Mutating an antibody Fv against a cupin type-2 domain-containing protein

The target is a cupin type-2 domain-containing protein from Pseudomonadota: MPGPGETSLAIYDFPPDTVMQNPTDVGQMIEELGGALPGLFECFEPDHPGMHTTPTIDYGILLQGELWLELDNGEQKLIRPGEIVIQRGTRHAWRNKSDQIARALFVMIGMKRD

The starting Fv, numbered sequentially along each chain: VH: QVQLQESGPGLVKPSETLSLTCTVSGGSLTSRKYFWGWIRQPPGKGLEWIGSIFNGEITFYNPSLKSRVTISVDTSKNQFSLKMNSMTAADTAVYYCAREDLQLIMGDGLYLSLYIDYWGQGTLVTVSS VL: QSALTQPPSVSGAPGQRVAISCTGSSANSDSALYVHWYQQLPRTAPKLLIYGGDLRASGVPDRFSGSQSGTSASLVITGLQPEDEADYFCQSFDNSRMAIVFGTGTKVTVL

A model of the two together, with the target as the first chain:
């Protein structure tokens, strides 16, 4: 997780929701790697699969495929390649309702307190 | 350019310990982007992952080999090493060191995958009496 | 058991299309999701060909492509060339076991 004003950049793959084999037991991965990776593991809600909130401003660019952005109020928006999404600490999930892998780039900027 | 070079003995007697070293140029072994691993291939056969090390200290091993294998890092030399105890003829293989790049995967949670973006040339290790 | 299954061999004439399947052995943890592909020319180290299911490594011609469907992945070579004669391995990562898993390997012969 980037500190206030710091940035991070990562590319994420989003397999189709129907291909994600759930539940995968990731307890060993979280135990062994959770502190050494970008800190995003801890932001996912155990009771609401895929829902997460980060203390960041996120600039997301869909590179390939399609994704649906699910918002806190249940609203869903389709995002296509080349479209940019800006999120300011929002609770959200990414859903891949297609049969192809989606790929997106995210720049995360740490939020300042107060 | 990252380059990986294996070094160590080509011949090991049965029951003895194999010790191999991989020298890395063009990258840091403590980077949080890359894992560093060992893979072997018996002559004419497929590839078998032995184990990997992350951030200079966190290790993961093939369960079938875990009791015999230790992977470690010497950051002052930018090298990582494989020790494999109790060698037998079945352990005769080409041994490769590798850099493993991290791919982040998101769905109902966060997951990862690793792929090998650079391989060493390989070194043949023969176990013979 | 966490092997990925590949056909032992495939063949084609120059200019033809060949496909190599890669199939997981268990229903959930060995899905062919997250598949990567390596080319191994005779007596050389493997090299990365396709990663992330369908991304080409640097310098790989676009006649190589990867795809993924269900529990199965494929490497496709179109316009087969004599220099494509090699062994090809798929590979995935098992998150529950924290393990790299290789496929059984496929020899491609150019006729």
């Amino acid at each position: 997780m980037p500190g206030p004003g710091e940035t991070s950049l990562a590319i994420y793959d989003f397999p189709p929701d129907t291909v994600m084999q759930n539940p995968t037991d990731v307890g060993q991965m979280i135990e062994e790697l959770g502190g050494a990776l970008p800190g995003l593991f801890e932001c996912f809600e155990p009771d609401h699969p895929g829902m997460h909130t980060t203390p960041t401003i996120d600039y997301g660019i869909l590179l390939q495929g399609e994704l649906w952005l699910e918002l806190d109020n249940g609203e869903q928006k389709l995002i296509r390649p080349g479209e940019i999404v800006i999120q300011r600490g929002t609770r959200h999930a990414w859903r891949n309702k297609s049969d192809q892998i989606a790929r997106a780039l995210f720049v995360m900027i740490g939020m300042k307190r107060d | 350019q990252v380059q990986l070079q294996e070094s160590g003995p080509g011949l090991v007697k049965p029951s003895e310990t194999l010790s191999l070293t991989c020298t890395v140029s063009g990258g840091s072994l403590t980077s949080r982007k890359y894992f560093w691993g060992w893979i072997r291939q018996p002559p004419g056969k497929g590839l078998e992952w032995i184990g990997s090390i992350f951030n200079g200290e966190i290790t993961f091993y093939n369960p079938s080999l875990k009791s015999r294998v230790t992977i470690s890092v010497d950051t002052s030399k930018n090298q990582f090493s494989l020790k494999m105890n109790s060698m037998t003829a079945a352990d005769t293989a080409v041994y490769y060191c590798a850099r493993e790049d991290l791919q982040l995967i998101m769905g109902d949670g966060l997951y990862l995958s690793l792929y090998i973006d650079y391989w060493g040339q390989g070194t043949l290790v023969t176990v013979s009496s | 058991q966490s092997a990925l299954t590949q056909p032992p061999s495939v063949s084609g004439a120059p200019g033809q299309r060949v496909a190599i399947s890669c199939t997981g052995s268990s229903a959930n943890s060995d899905s062919a999701l997250y598949v990567h592909w390596y080319q191994q020319l005779p007596r050389t180290a493997p090299k990365l060909l396709i990663y992330g299911g369908d991304l080409r490594a640097s310098g790989v011609p676009d006649r190589f492509s990867g795809s993924q469907s269900g529990t199965s992945a494929s490497l496709v070579i179109t316009g087969l060339q004599p220099e494509d004669e090699a062994d090809y391995f798929c590979q995935s990562f098992d998150n529950s076991r924290m393990a790299i898993v290789f496929g059984t390997g496929t020899k491609v012969t150019v006729l």

All structures and binding outcomes here come from computational prediction, and none has been measured experimentally.

Candidate 1. Heavy R32G+D108Y+Y111F is predicted to be severely damaging. In the starting design, our first template, heavy R32 hydrogen-bonds to the backbone of target A36. In CDR-H3, heavy D108 rests on target P49 and shares a backbone hydrogen bond with G50, while heavy Y111 lies against target M20, T24 and V26. The mutant cannot be placed reliably on the target, so there are no new contacts to single out a culprit.

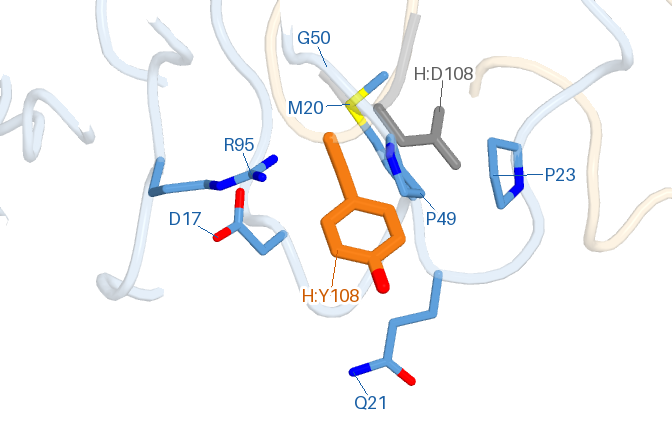
Heavy D108Y near target P49 and G50, with the old side chain in gray, the new one in orange and target residues in blue. Each close-up shows one of several predicted models, with close polar atoms joined by dashes; some don't hold up in repeat predictions, and the text doesn't count them.

Candidate 2. Heavy M106L with light S31T is also predicted to do severe damage. Heavy M106 sits among target Y12, F14 and F44 and makes a backbone hydrogen bond with D13, whereas light S31 only grazes target Q21. No dependable binding mode survives. Branched leucine may fit that aromatic cluster less well than flexible methionine, though the light mutation could contribute.

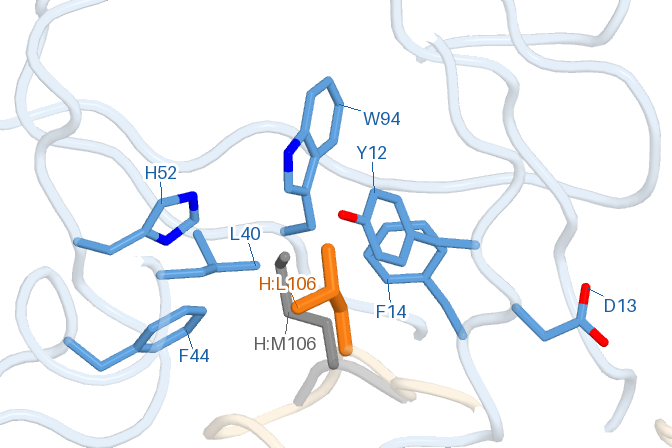
Heavy M106L with target Y12, D13, F14 and F44.

Candidate 3. Heavy G109S with light G53F is predicted to be advantageous. Light G53, in CDR-L2, has no steady contact, but the phenylalanine reaches target I101. Heavy 109 skims target F44 as either residue, and heavy Y111 picks up target P23. Covering an isoleucine with a nonpolar ring is the likeliest source of the gain, although neither mutation is tested alone. Both enter the template.

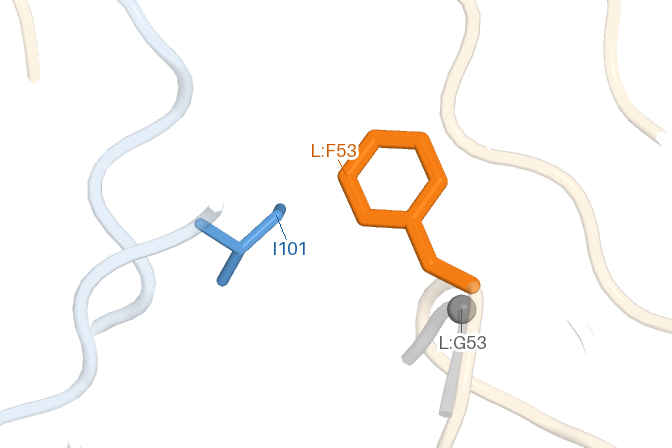
Light G53F beside target I101.

Candidate 4. For heavy I105Y+G107E with light N95I, the prediction is heavy damage. Heavy 105 loses its contact with target P15, and heavy 107 no longer brushes target F44 and G50. Light 95 leaves the vicinity of target T24, D25, V26 and M29 and lands on I61. The Fv now binds in a different pose, so this new contact is no evidence that isoleucine suits the original site.

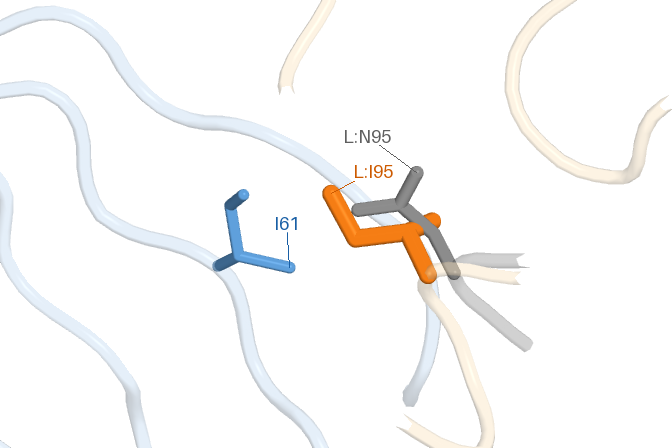
Light N95I and target I61, with the old binder laid onto the new pose.

Candidate 5. Heavy Y111P with light N28R+L33F is predicted to be very damaging. Heavy Y111 covers target M20 and P23, while light N28 and L33 only just reach target N22 and V19, respectively. The mutant has no trustworthy placement. I suspect the proline most, since it removes the aromatic ring and constrains the CDR-H3 backbone, but the larger light side chains are not cleared.

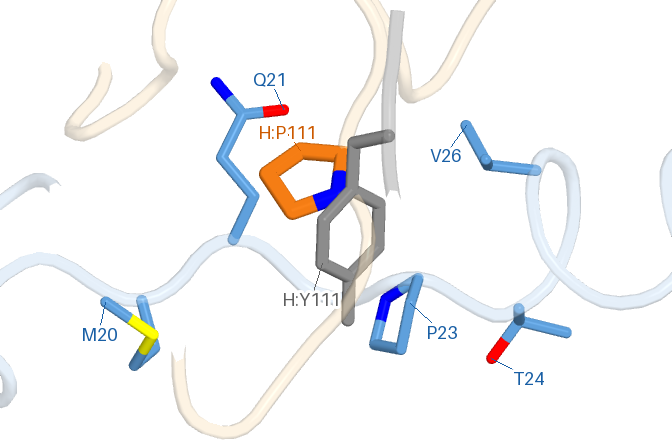
Heavy Y111P near target M20 and P23.

Candidate 6. Heavy I58L+D108G with light S29A+A32K is predicted to be tolerated, with no real change. Leucine at heavy 58 meets target E32 and L33 just as isoleucine does. Glycine at heavy 108 gives up target P49 but keeps the backbone bond to G50, suggesting that the aspartate side chain is dispensable. Light 29 and 32 lose only faint contacts, and light N95 gains target M29. The template stays as it is.

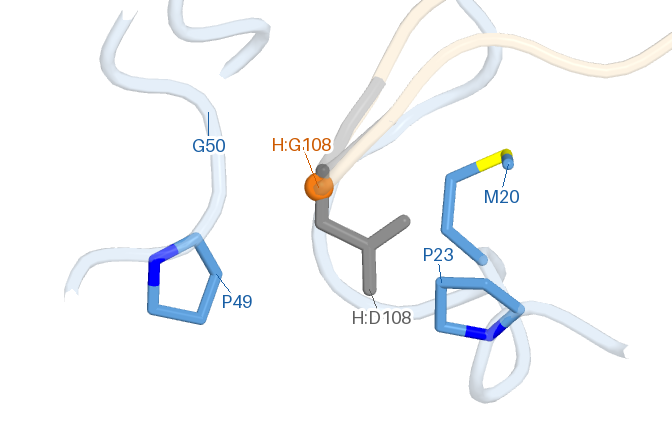
Heavy D108G with target P49 and G50.

Candidate 7. Heavy R32L+I105Y comes out as damaging in the prediction. Heavy 32 loses its marginal touch on target G35 and A36. The tyrosine at heavy 105 keeps target P15 and adds D13, but heavy Y111 comes away from target M20. Both candidates carrying I105Y fall behind, so the ring may be too bulky here, although it has company each time.

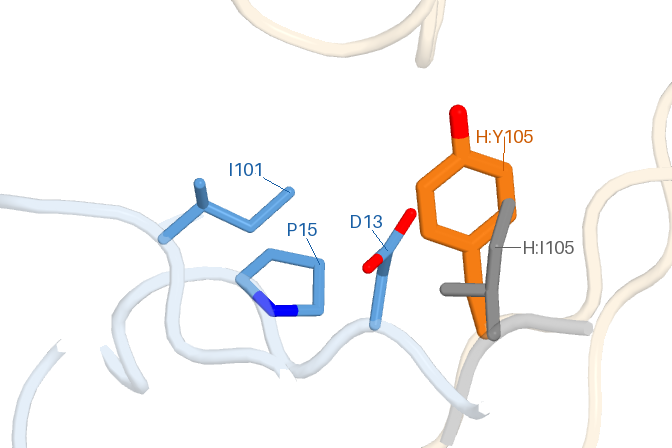
Heavy I105Y with target D13 and P15.

Candidate 8. The prediction finds heavy Y111F+L112F with light S31G advantageous. Heavy F111 retains target M20 and P23 and adds M29, while heavy F112 retains target M29 and L37 and adds L33. These partners are nonpolar, so dropping a hydroxyl and enlarging a hydrophobic side chain plausibly improves the fit. Light 31 loses a hydrogen bond to the backbone of target V19, but light Y34 gains one to the Q21 backbone and light Y51 engages target R103. All three mutations join the template. Evidently Y111F need not be what spoils candidate 1.

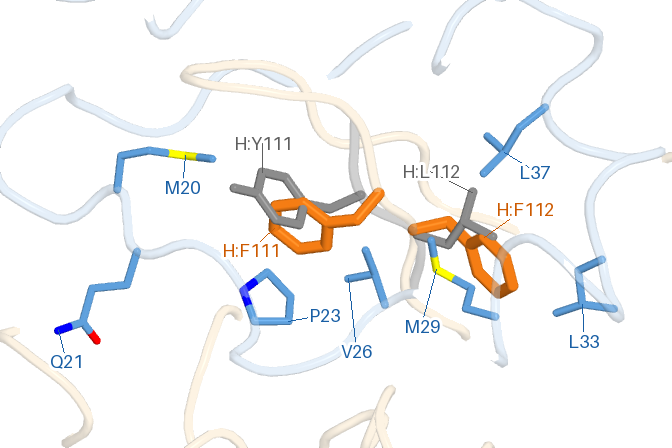
Heavy Y111F+L112F with target M20, P23, M29, L33 and L37.

Candidate 9. Heavy L110V with light D30G+D54M+M98N is predicted to be advantageous. The smaller valine keeps target Y12, L40, F41 and F44 and adds L37. Heavy L104 also reaches target L37, and heavy F54 gains target L33. Light M54 extends the aspartate's contact with target I101 to Q100, putting a nonpolar chain beside the isoleucine. There are losses too: light 30 gives up target P23 and its hydrogen bonds to T24, light 98 largely withdraws from target Q28, M29 and L33, and light Y51 and F53 lose packing against target R103 and P16, respectively. A better-seated CDR-H3 may outweigh these, but the credit cannot be divided. All four are carried forward.

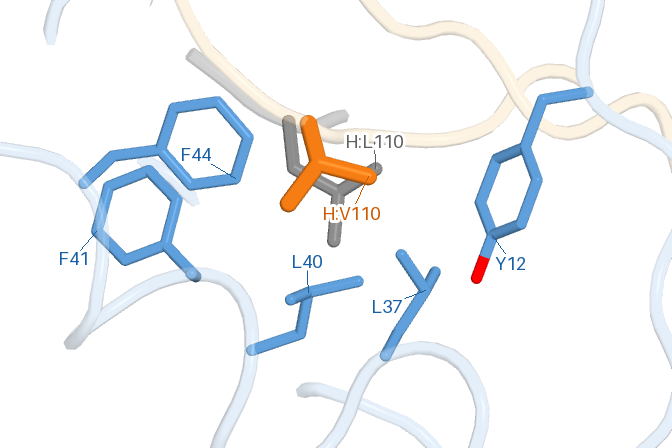
Heavy L110V among target Y12, L37, L40, F41 and F44.

Candidate 10. Heavy Q103H with light L33S is predicted to be damaging. Histidine preserves both the hydrogen bond and the close contact that glutamine makes with target D13. Serine at light 33 hardly reaches target Q21, which the leucine leans against. That lost packing is the visible cost, though the histidine may carry a penalty that the contacts do not show.

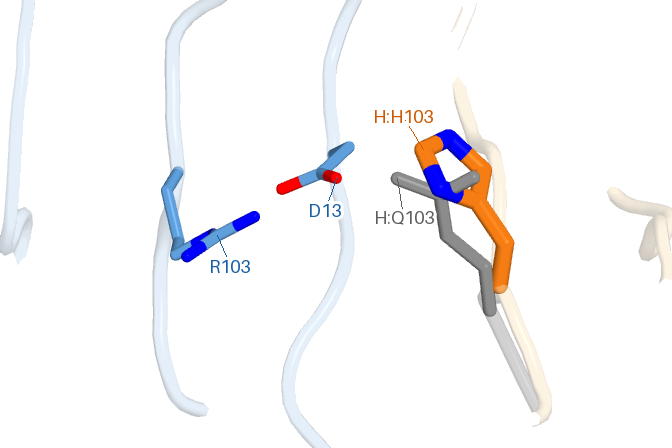
Heavy Q103H with target D13 and R103.

Candidate 11. Severe damage is predicted for heavy R32N+V110L with light G31A+M54N. Restoring leucine at heavy 110 loses target L37, and heavy F111 loses target P23. Light N54 trades packing on target Q100 and I101 for a hydrogen bond to Q100, while light F53 regains target P16. Heavy 32 and light 31 have no steady contact before or after. Weaker hydrophobic packing is a reasonable guess, but earlier templates accommodate L110, and these modest changes do not fully explain so large a drop.

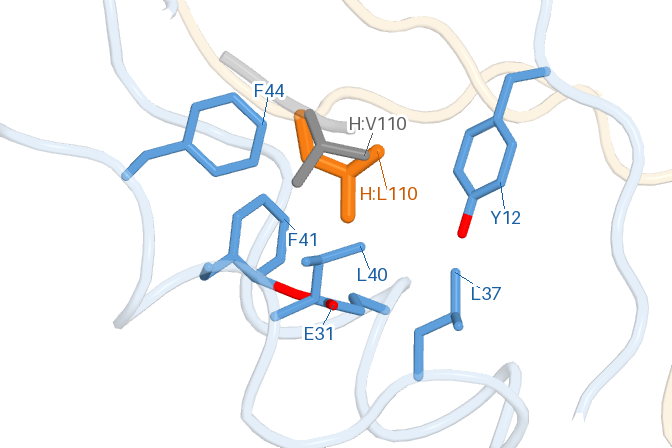
Heavy V110L with target Y12, L37, L40, F41 and F44.

Candidate 12. Heavy L102M with light Y34W is predicted to be tolerated, leaving things about level. Methionine meets target L33 as leucine does, and tryptophan keeps target P15 while adding I101. Light F53 gains target P15 and light F93 gains target M29, but light L33 loses target Q21. Both sites seem to accept a similar side chain without a net benefit, and neither mutation is kept.

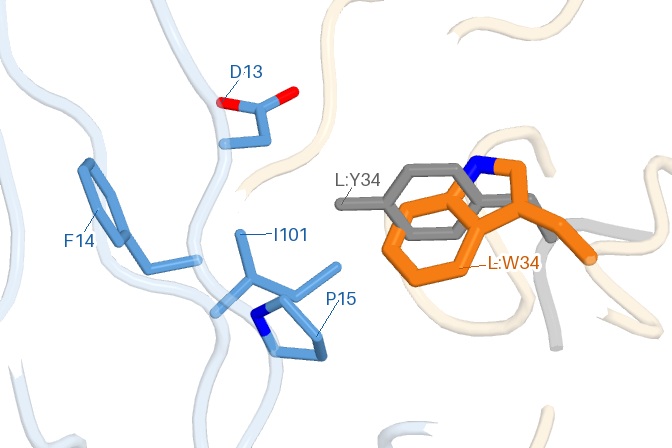
Light Y34W with target P15 and I101.

Candidate 13. Heavy R32G+F54Y+Q103H+S109G is damaging, according to the prediction. Heavy Y54 holds target L33 but loses E32, and heavy H103 keeps its hydrogen bond to target D13 without the packing. Heavy 109 makes only glancing contacts either way, and heavy 32 has no steady ones. Heavy D108 gains target N22, while heavy V110 loses target L37. Several small losses may be adding up, and Q103H again appears in a poorer design.

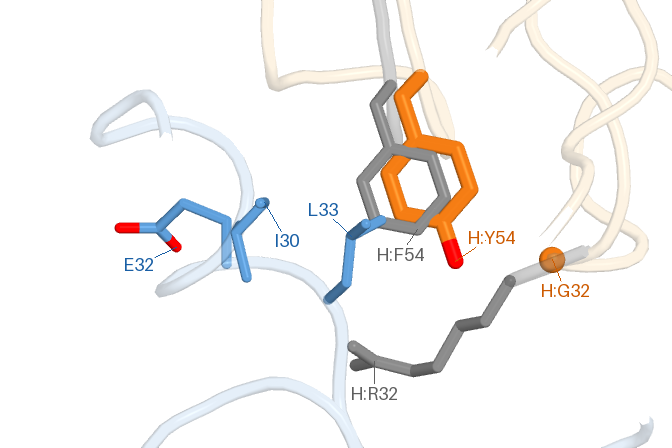
Heavy F54Y+R32G with target I30, E32 and L33.

Candidate 14. Heavy E57W+M106L with light L33E+F53E is predicted to be badly damaging. Heavy E57 has no steady contact to lose, but heavy M106 occupies the target's aromatic cluster, light L33 lies on target Q21, and light F53 covers target V19 and I101. The mutant cannot be positioned with any confidence, echoing candidate 2, which shares M106L. Placing charges where two hydrophobic side chains pack is probably costly as well.

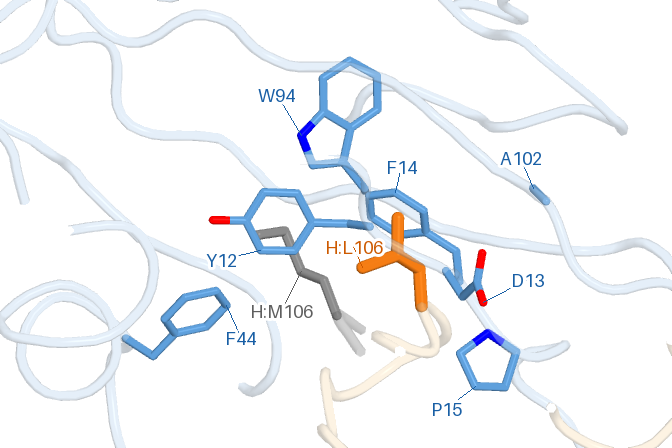
Heavy M106L with target Y12, F14 and F44, the variant laid onto the earlier design's pose.

Candidate 15. Heavy L102I+G107D with light L55Q+N95D is predicted to be strongly damaging. The pose shifts, and heavy D107 ends up near the like charge of target D17, where the glycine skims target M20, F44 and G50. Light D95 loses target P23 and the backbone bond to G27. Heavy I102 scarcely reaches target L33 and heavy F111 loses target P23, although light Q55 keeps target I101. Repulsion may contribute, but as in candidate 4, heavy 107 and light 95 change together and cannot be separated.

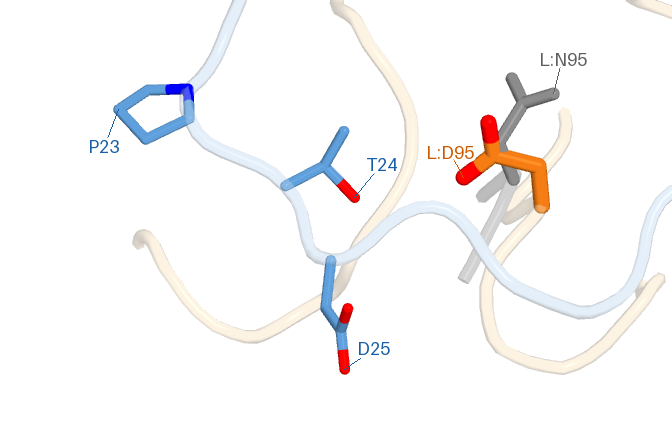
Light N95D near target P23, T24 and D25.

The best design overall is candidate 9, with heavy G109S+L110V+Y111F+L112F and light D30G+S31G+G53F+D54M+M98N. It is predicted to bind far better than the start, through a confidently modelled interface.

Its sequence is: VH: QVQLQESGPGLVKPSETLSLTCTVSGGSLTSRKYFWGWIRQPPGKGLEWIGSIFNGEITFYNPSLKSRVTISVDTSKNQFSLKMNSMTAADTAVYYCAREDLQLIMGDSVFFSLYIDYWGQGTLVTVSS VL: QSALTQPPSVSGAPGQRVAISCTGSSANSGGALYVHWYQQLPRTAPKLLIYGFMLRASGVPDRFSGSQSGTSASLVITGLQPEDEADYFCQSFDNSRNAIVFGTGTKVTVL

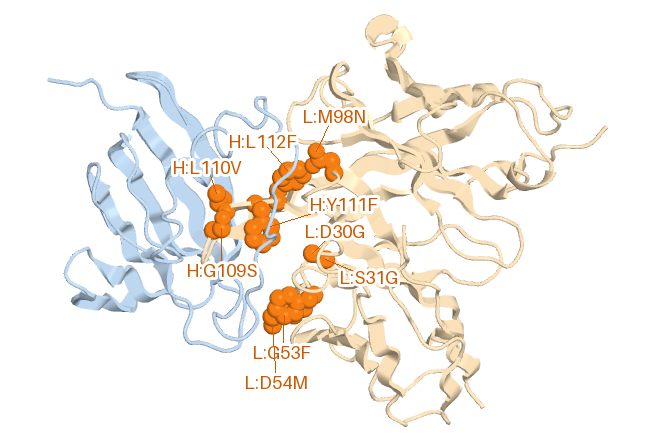
The final complex, with the target in pale blue, the binder in pale orange and side chains that differ from the start as orange spheres.

For this target, the predictions favor a largely hydrophobic CDR-H3 anchored by backbone hydrogen bonds, from heavy L104 and M106 to target D13 and from heavy 108 to target G50. They favor methionine at heavy 106 against target Y12, F14 and F44, and compact valine at heavy 110 against target Y12, L37, L40, F41 and F44. Phenylalanines suit heavy 111, over target M20 and P23, and heavy 112, by target I30 and L37. Heavy Q103 supplies a polar partner for target D13, heavy I105 covers target P15, and heavy F35, F54 and L102 surround target L33.

On the light chain, the favored arrangement is nonpolar F53, M54 and L55 around target I101, an aromatic residue at 34 on target P15, L33 against target Q21, and N95 by target P23 and G27.

The predictions argue against leucine at heavy 106, tyrosine at heavy 105, histidine at heavy 103, acidic residues at heavy 107, proline at heavy 111, and replacing light L33 or N95. Every candidate replacing heavy R32 also fares worse, though its contacts do not say why. Since all these mutations come in combinations, each preference is an inference.